Biochemist: Which surface does this nanobody cover on its target, an Actinomycetes protein containing an extradiol ring-cleavage dioxygenase LigAB LigA subunit domain?

The target sequence is MNLALDQVIRQVVRDPEFRSFAEEAGQQAAARAGVSPAELAAVLEGDLVTLHRGGAHPLLIMQLAGALGIDPMRRFDAEPRAHDVTEER

The starting nanobody is QWQLVESGGGLVQAGGSLRLSCTASGFTVSNYWIGWYRQTAGNEREWVAFINIGGNTKYADSVKGRFTISRDNAKNTVYLQMNSLKPEDTAVYYCATLRLSWEYVAYYWGQGTPVTVSS

Predicted complex (target, then binder):
């Protein structure tokens, strides 16, 4: 669980002004939000695997993917994970 | 048990239309992210469109303006309306969802419905 990262994700999803600020002033935005520059970059780039490993809430990760227009199926499939589960019909 | 079943594929002339259906069982489609994908032989699956929990939709650039994704909650079904079809739209179409938990991800795919667009 990473509450600061969760809050940044919420802001990027819900606040276009924060999203624009974070894209332009990366390190300053990360410092204000209490996350590392790498964490903020992962949010803005939609690096869903890094966010998941970093303790972001699964629901927020899925909301972020929607907001960024990213296919989460492609992002999680692109990095092998020891405990990923695939179910078939 | 979670299942997805696609239907509505077939053979159609270029310029024509088809509506694909993706019916879910074991879960409620409005509570999950649902995507449509397509695949040609020898290639990786290509994302086509999605609809998220809030009903927001997104489309791949190659289909924007021609395809429309929608949801009928009473039938627990997501649709892909495909208009102005081109031969390059020929593929097997899949619907899919993803269940993300704290420690793992689970993928659910339909068996696929083939679409052939002849010129």
């Amino acid at each position: 669980m990473n509450l600061a990262l969760d809050q940044v994700i919420r802001q990027v999803v819900r606040d276009p002004e924060f999203r624009s600020f974070a894209e332009e002033a990366g390190q300053q935005a990360a410092a204000r939000a209490g996350v590392s520059p790498a964490e903020l970059a992962a949010v803005l780039e939609g690096d869903l695997v890094t966010l998941h490993r970093g303790g972001a809430h699964p629901l927020l990760i899925m909301q972020l993917a929607g907001a960024l227009g990213i296919d989460p199926m492609r992002r999680f499939d692109a990095e092998p994970r020891a405990h990923d589960v695939t179910e078939e019909r | 048990q979670w299942q997805l079943v696609e239907s509505g594929g077939g053979l159609v002339q270029a310029g024509g239309s088809l509506r694909l259906s993706c019916t879910a069982s074991g879960f409620t489609v409005s509570n999950y992210w649902i995507g449509w994908y397509r695949q040609t032989a020898g290639n990786e699956r290509e994302w086509v469109a999605f609809i998220n929990i809030g009903g927001n939709t997104k489309y791949a650039d190659s289909v924007k303006g021609r395809f429309t994704i929608s949801r009928d909650n009473a039938k627990n079904t997501v649709y892909l309306q495909m208009n102005s079809l081109k031969p390059e739209d020929t593929a097997v179409y899949y619907c899919a969802t993803l269940r993300l938990s704290w420690e793992y991800v689970a993928y659910y795919w339909g068996q696929g419905t083939p679409v052939t667009v002849s010129s």

Structural biologist: It covers a largely hydrophobic helical patch and the neighboring loops. All structures and changes in binding here come from computation, not measurement. Numbering runs sequentially along each chain, without an antibody scheme.

Biochemist: What does changing the binder's tyrosine 104 to aspartate do?

Structural biologist: This CDR3 tyrosine grazes target His52, His83 and Val85. The substitution is predicted to boost binding, making this variant the running best. The pose shifts and Asp104 only brushes His52, so shedding the bulky ring may be what helps.

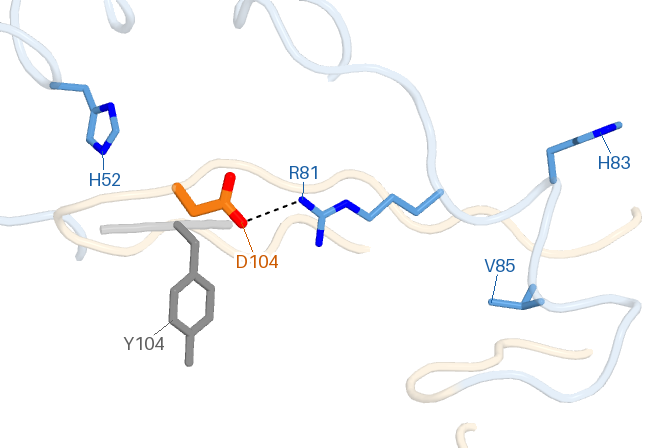
Tyrosine 104 to aspartate near target His52, His83 and Val85, with the old side chain gray, the new one orange and target residues blue. Dashes in these pictures mark polar contacts in a single prediction; the text goes by what most predictions agree on, which may be fewer bonds.

Biochemist: Building on that, what about leucine 100 to phenylalanine?

Structural biologist: Leu100, in CDR3, nestles among target His52, Pro58, Ile61, Met62 and Phe76. Computed binding goes down sharply. No reliable pose emerges, but the ring is plausibly too large for this hollow.

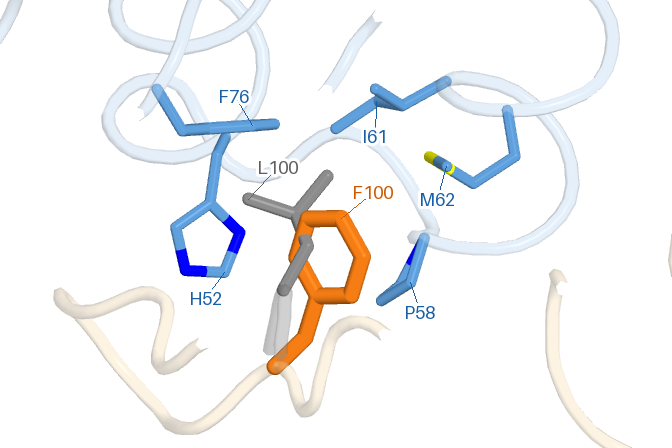
Leucine 100 to phenylalanine among target Pro58, Ile61, Met62 and Phe76.

Biochemist: And leucine 100 to asparagine, with serine 101 to aspartate?

Structural biologist: Leu100 fills that hollow, while the adjacent Ser101 backbone hydrogen-bonds to target His52. The calculation strongly disfavors the pair and cannot place the binder with confidence. Burying a polar amide could be costly, though this variant cannot separate the two substitutions.

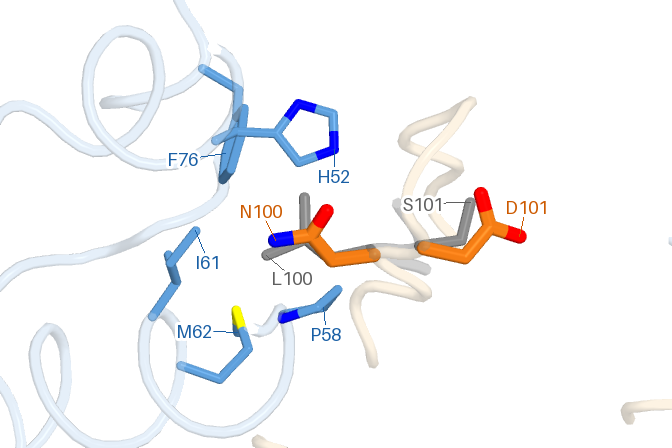
Leucine 100 to asparagine and serine 101 to aspartate near target His52, Pro58 and Met62.

Biochemist: What happens on changing tyrosine 107 to alanine?

Structural biologist: This CDR3 tyrosine lies against target Met73 and Phe76 and hydrogen-bonds to the backbone of Pro72 and Phe76. Computed binding is about the same, so tyrosine stays. Alanine touches target Met73 and Ala78, and the lost hydrogen bonds seem to add little net stability.

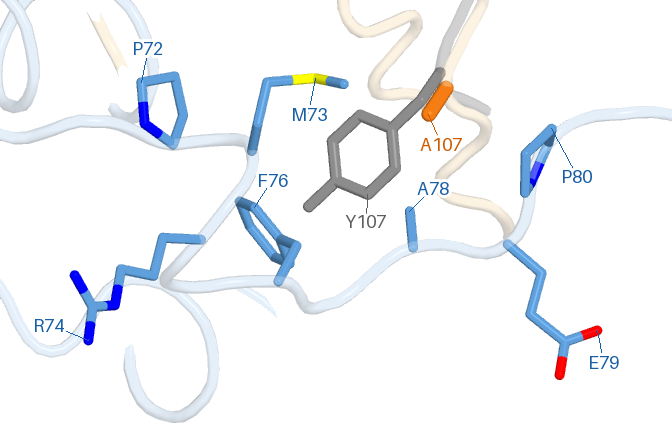
Tyrosine 107 to alanine beside target Pro72, Met73, Phe76 and Ala78.

Biochemist: How about tryptophan 33 to phenylalanine plus threonine 97 to leucine?

Structural biologist: Trp33, in CDR1, rests on target Met62, Pro72 and Met73, while Thr97, in CDR3, just reaches Met73. This variant is expected to be a much weaker binder. It has no dependable pose, and neither substitution can be blamed from this pair alone.

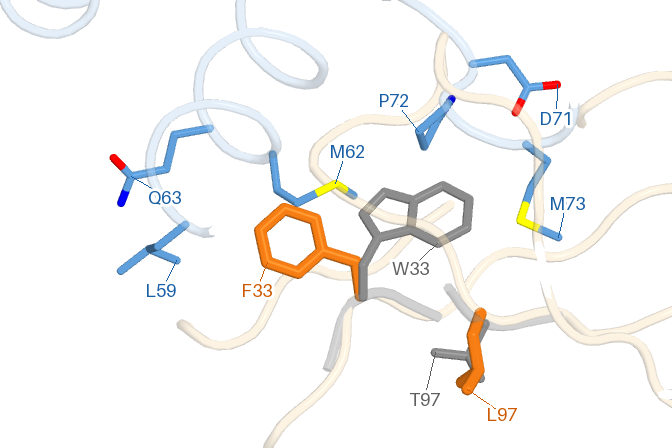
Tryptophan 33 to phenylalanine and threonine 97 to leucine, laid onto the earlier pose near target Met62, Pro72 and Met73.

Biochemist: What of leucine 98 to aspartate?

Structural biologist: Leu98, in CDR3, contacts target Met62, Pro72, Met73 and Phe76. Aspartate is predicted to destabilize the complex greatly. Its placement is uncertain, but a carboxylate would probably give up its water here without finding a compensating partner.

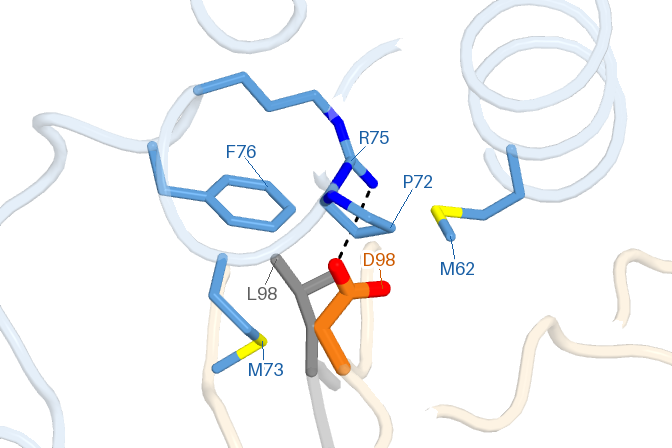
Leucine 98 to aspartate among target Met62, Pro72, Met73 and Phe76.

Biochemist: And tyrosine 107 to leucine?

Structural biologist: The tyrosine has its two hydrogen bonds and its contacts with target Met73 and Phe76. Predicted binding hardly moves, and the running best stands. Leucine touches target Met73, Phe76, Asp77 and Ala82, and pairs backbone to backbone with His83 and Val85. Binder Trp47 and Val105 also reach target Asp71 and Ala82, respectively, so extra contacts need not improve a prediction.

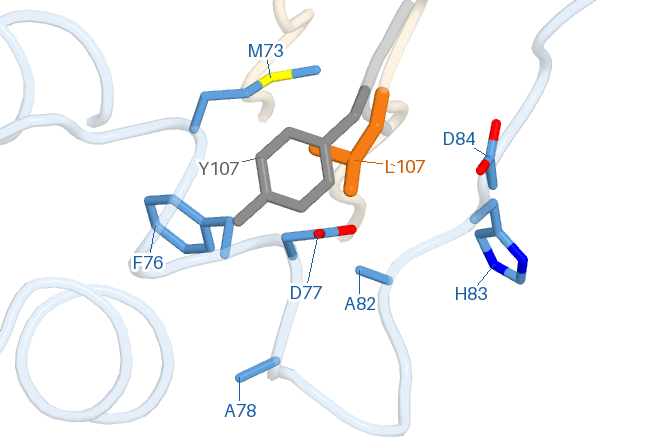
Tyrosine 107 to leucine near target Met73, Phe76, Asp77 and Ala82.

Biochemist: What follows from tryptophan 33 to valine with tyrosine 108 to glutamate?

Structural biologist: Trp33 covers target Met62, Pro72 and Met73, and CDR3's Tyr108 skims Met73. Together the substitutions are predicted to diminish binding. Valine keeps only Met62 and Pro72, and glutamate finds no lasting partner. Binder Phe50 gains target Ile70 and Asp71, but binder Leu98 loses Met73 and Leu100 loses Met62, suggesting a looser hydrophobic core.

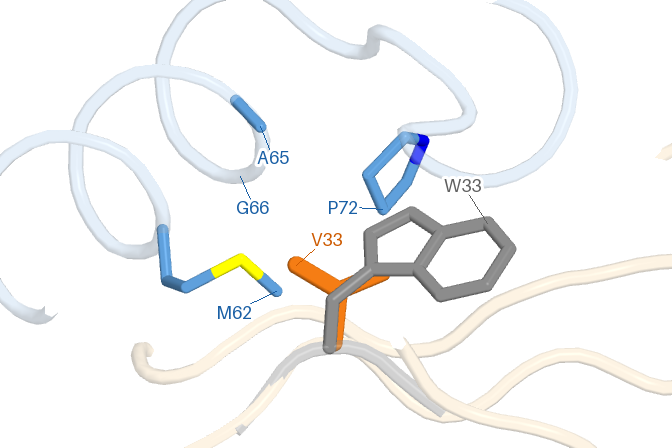
Tryptophan 33 to valine near target Met62 and Pro72, with the old binder laid onto the new pose.

Biochemist: What about phenylalanine 50 to histidine?

Structural biologist: In the running best, this CDR2 residue has no persistent target contact. The calculation has no real preference, so phenylalanine remains. Histidine is similarly unengaged, which may explain the tolerance, although binder Trp33 trades target Met73 for Ile70.

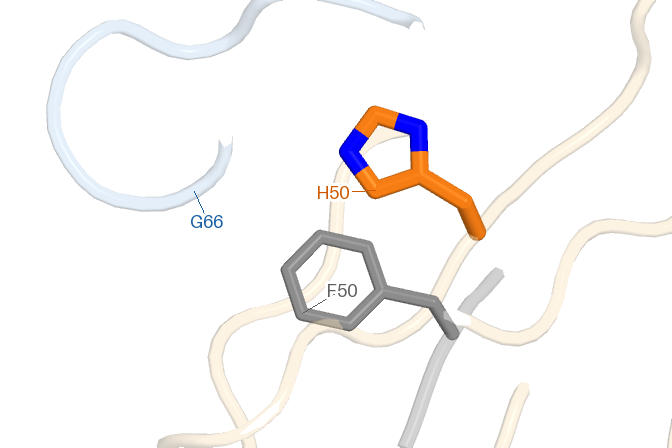
Phenylalanine 50 to histidine, shown with target Gly66.

Biochemist: And tryptophan 102 to serine alongside aspartate 104 to leucine?

Structural biologist: Trp102, in CDR3, leans on target Met1, Ala56, His57 and Pro58, while Asp104 brushes target His52. Computed binding goes down, and the pose is unresolved. Losing the ring's packing could be responsible, as could restoring bulk at binder position 104.

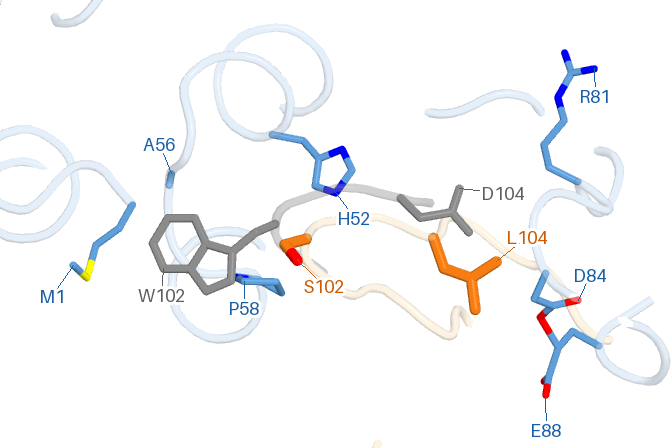
Tryptophan 102 to serine and aspartate 104 to leucine near target Met1, His52, Ala56 and Pro58.

Biochemist: How does valine 105 to leucine fare?

Structural biologist: This CDR3 valine sits against target Phe76. The variant is expected to be a weaker binder. Without a trustworthy pose the contacts offer no explanation, though the longer side chain may fit poorly.

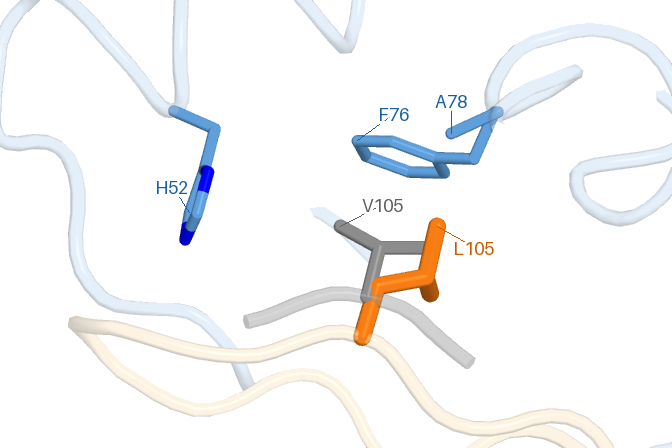
Valine 105 to leucine near target His52, Phe76 and Ala78.

Biochemist: What does tryptophan 33 to valine do by itself?

Structural biologist: It replaces the ring lying over target Met62, Pro72 and Met73, and is disfavored by the calculation. No clear pose results. Valine is therefore enough to cause a predicted loss, probably because it covers too little of that patch.

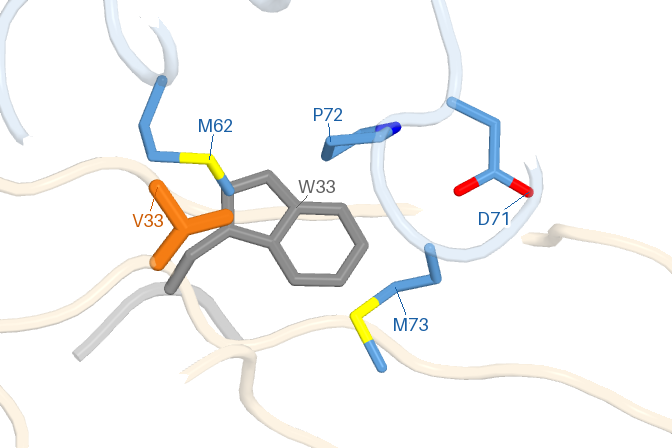
Tryptophan 33 to valine beside target Met62, Asp71, Pro72 and Met73.

Biochemist: And aspartate 104 to glycine?

Structural biologist: The aspartate makes only glancing contact with target His52. Computed binding holds roughly level, so aspartate is retained. In a shifted pose, glycine grazes target His52 and Arg81, while binder Gln3, Val105 and Tyr107 gain contacts with target Glu87, Ala82 and His83, respectively. The negative charge appears dispensable.

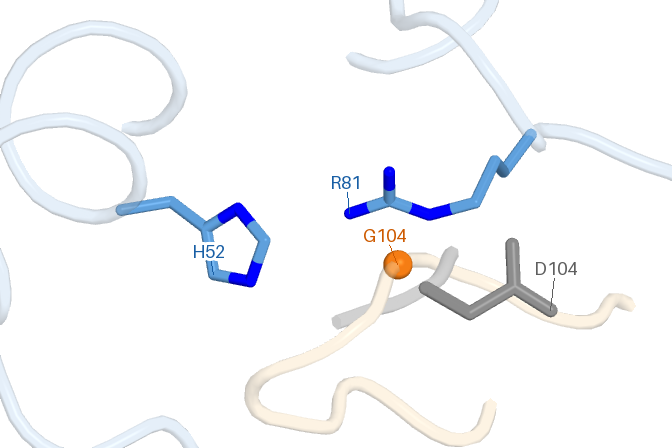
Aspartate 104 to glycine near target His52 and Arg81.

Biochemist: What about combining serine 101 to aspartate with tyrosine 107 to alanine?

Structural biologist: The serine backbone bonds to target His52, and the tyrosine engages target Pro72, Met73 and Phe76. Predicted binding is essentially unchanged, and neither substitution is kept. Aspartate preserves the backbone bond, while alanine touches target Met73 and Ala78. This points to the binder's Asn100 as the likely problem in the earlier pairing.

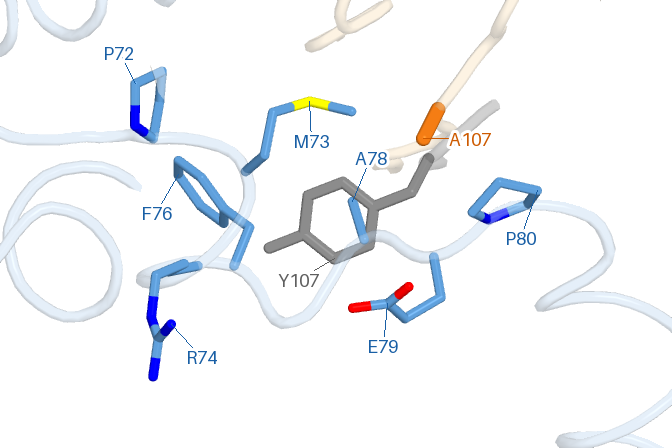
Tyrosine 107 to alanine near target Met73, Phe76 and Ala78.

Biochemist: What happens with asparagine 52 to tyrosine?

Structural biologist: The binder's Asn52, in CDR2, makes no consistent target contact. Computed binding goes up markedly, and this variant becomes the running best. Tyrosine lies against target Ala65, Gly66 and Gly69 and hydrogen-bonds to the Ile70 backbone. The pose shifts, with binder Phe50 meeting target Asp71 and binder Asn56 bonding to the target's Gly66 backbone. Alanine and glycine leave the main chain accessible, which probably suits a flat ring bearing a hydroxyl.

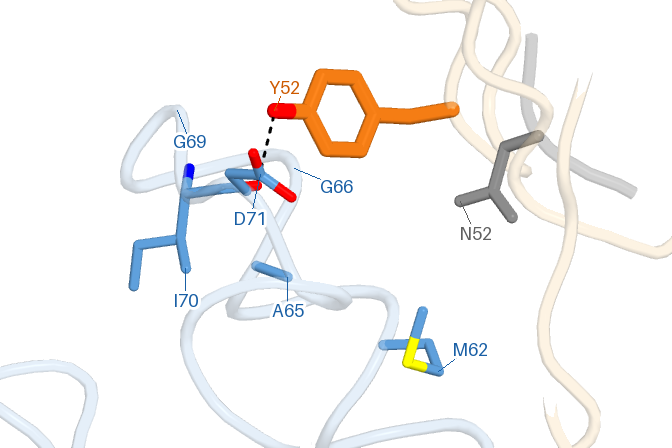
Asparagine 52 to tyrosine beside target Ala65, Gly66, Gly69 and Ile70.

Biochemist: From there, how about isoleucine 53 to leucine?

Structural biologist: This CDR2 isoleucine touches target Leu59. The complex is predicted to be about as stable as before, so isoleucine stays. Leucine touches target Met62 instead, apparently an even exchange of hydrophobic contacts.

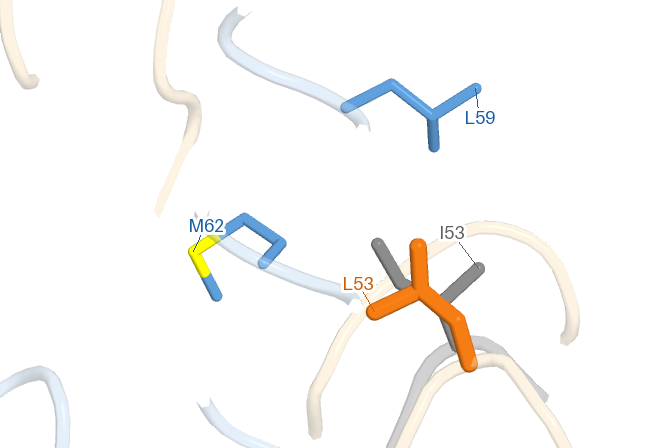
Isoleucine 53 to leucine near target Leu59 and Met62.

Biochemist: And tryptophan 33 to phenylalanine with tryptophan 102 to tyrosine?

Structural biologist: Trp33 still covers target Met62, Pro72 and Met73. Binder Trp102 contacts target Met1, Ala56, His57 and Pro58, and its backbone bonds to His52. The pair is predicted to stabilize the complex and joins the running best. Phenylalanine keeps the same partners, while tyrosine retains His57, Pro58 and the backbone bond. Binder Tyr37, Ala96 and Val105 gain packing with target Asp71, Met73 and Ala78, respectively. Smaller rings may let the surfaces settle closer, but neither substitution earns individual credit. Threonine 97 to leucine now looks the likelier cause of that earlier pair's loss, although the background differs.

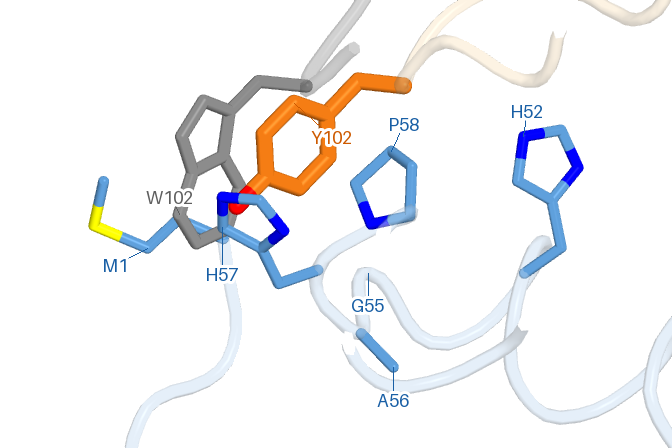
Tryptophan 102 to tyrosine near target Met1, His52, His57 and Pro58.

Biochemist: What does tyrosine 107 to alanine do in this background?

Structural biologist: Here the tyrosine touches target Met73 and bonds to the Phe76 backbone. Computed binding stays much the same, and the substitution is not adopted. Alanine touches target Ala78, while binder Leu98 loses target Pro72 and binder Val105 loses Ala78. Again the ring seems optional.

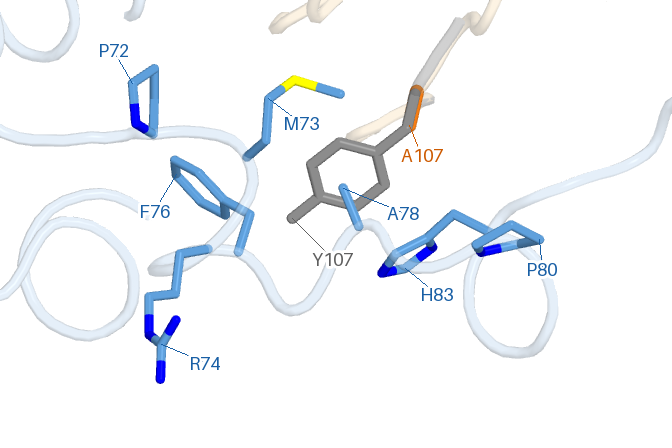
Tyrosine 107 to alanine with target Pro72, Met73, Phe76 and Ala78.

Biochemist: Which design is best overall?

Structural biologist: The one combining tyrosine 104 to aspartate, asparagine 52 to tyrosine, tryptophan 33 to phenylalanine and tryptophan 102 to tyrosine. It is expected to be a much stronger binder than the starting nanobody, and its interface is modelled with confidence.

Its sequence is QWQLVESGGGLVQAGGSLRLSCTASGFTVSNYFIGWYRQTAGNEREWVAFIYIGGNTKYADSVKGRFTISRDNAKNTVYLQMNSLKPEDTAVYYCATLRLSYEDVAYYWGQGTPVTVSS

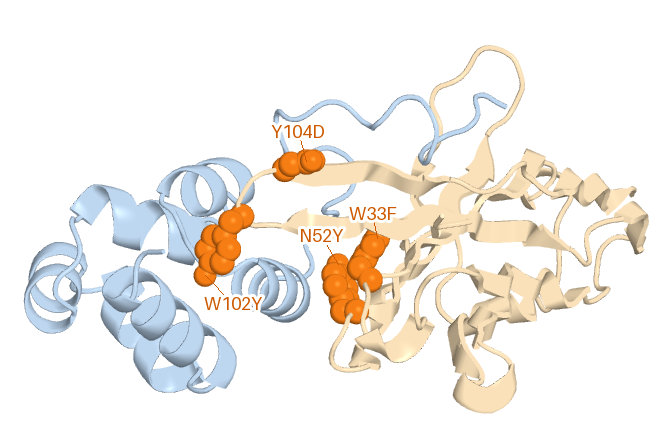
The whole final complex, with the target pale blue, the binder pale orange and side chains that differ from the start as orange spheres.

Biochemist: So what does this target want from a binder?

Structural biologist: The predictions favor a hydrophobic center, with binder Leu98 and Leu100 against the target surface around Met62 and Phe76, and binder Val105 alongside. They favor an aromatic ring at binder position 33, over target Met62, Pro72 and Met73, and probably another at 102, beside target His57 and Pro58. Phenylalanine and tyrosine do best there as a pair. The clearest single gain is tyrosine at binder position 52, covering the target's small residues around Gly66.

Binder positions 50, 53, 101 and 107 tolerate the alternatives tried, and 104 does well with aspartate or glycine. The calculations argue against aspartate at 98, phenylalanine or probably a polar residue at 100, valine at 33 and leucine at 105. Leucine at 97 or 104 and serine at 102 remain suspect, since they appear only in disfavored pairs.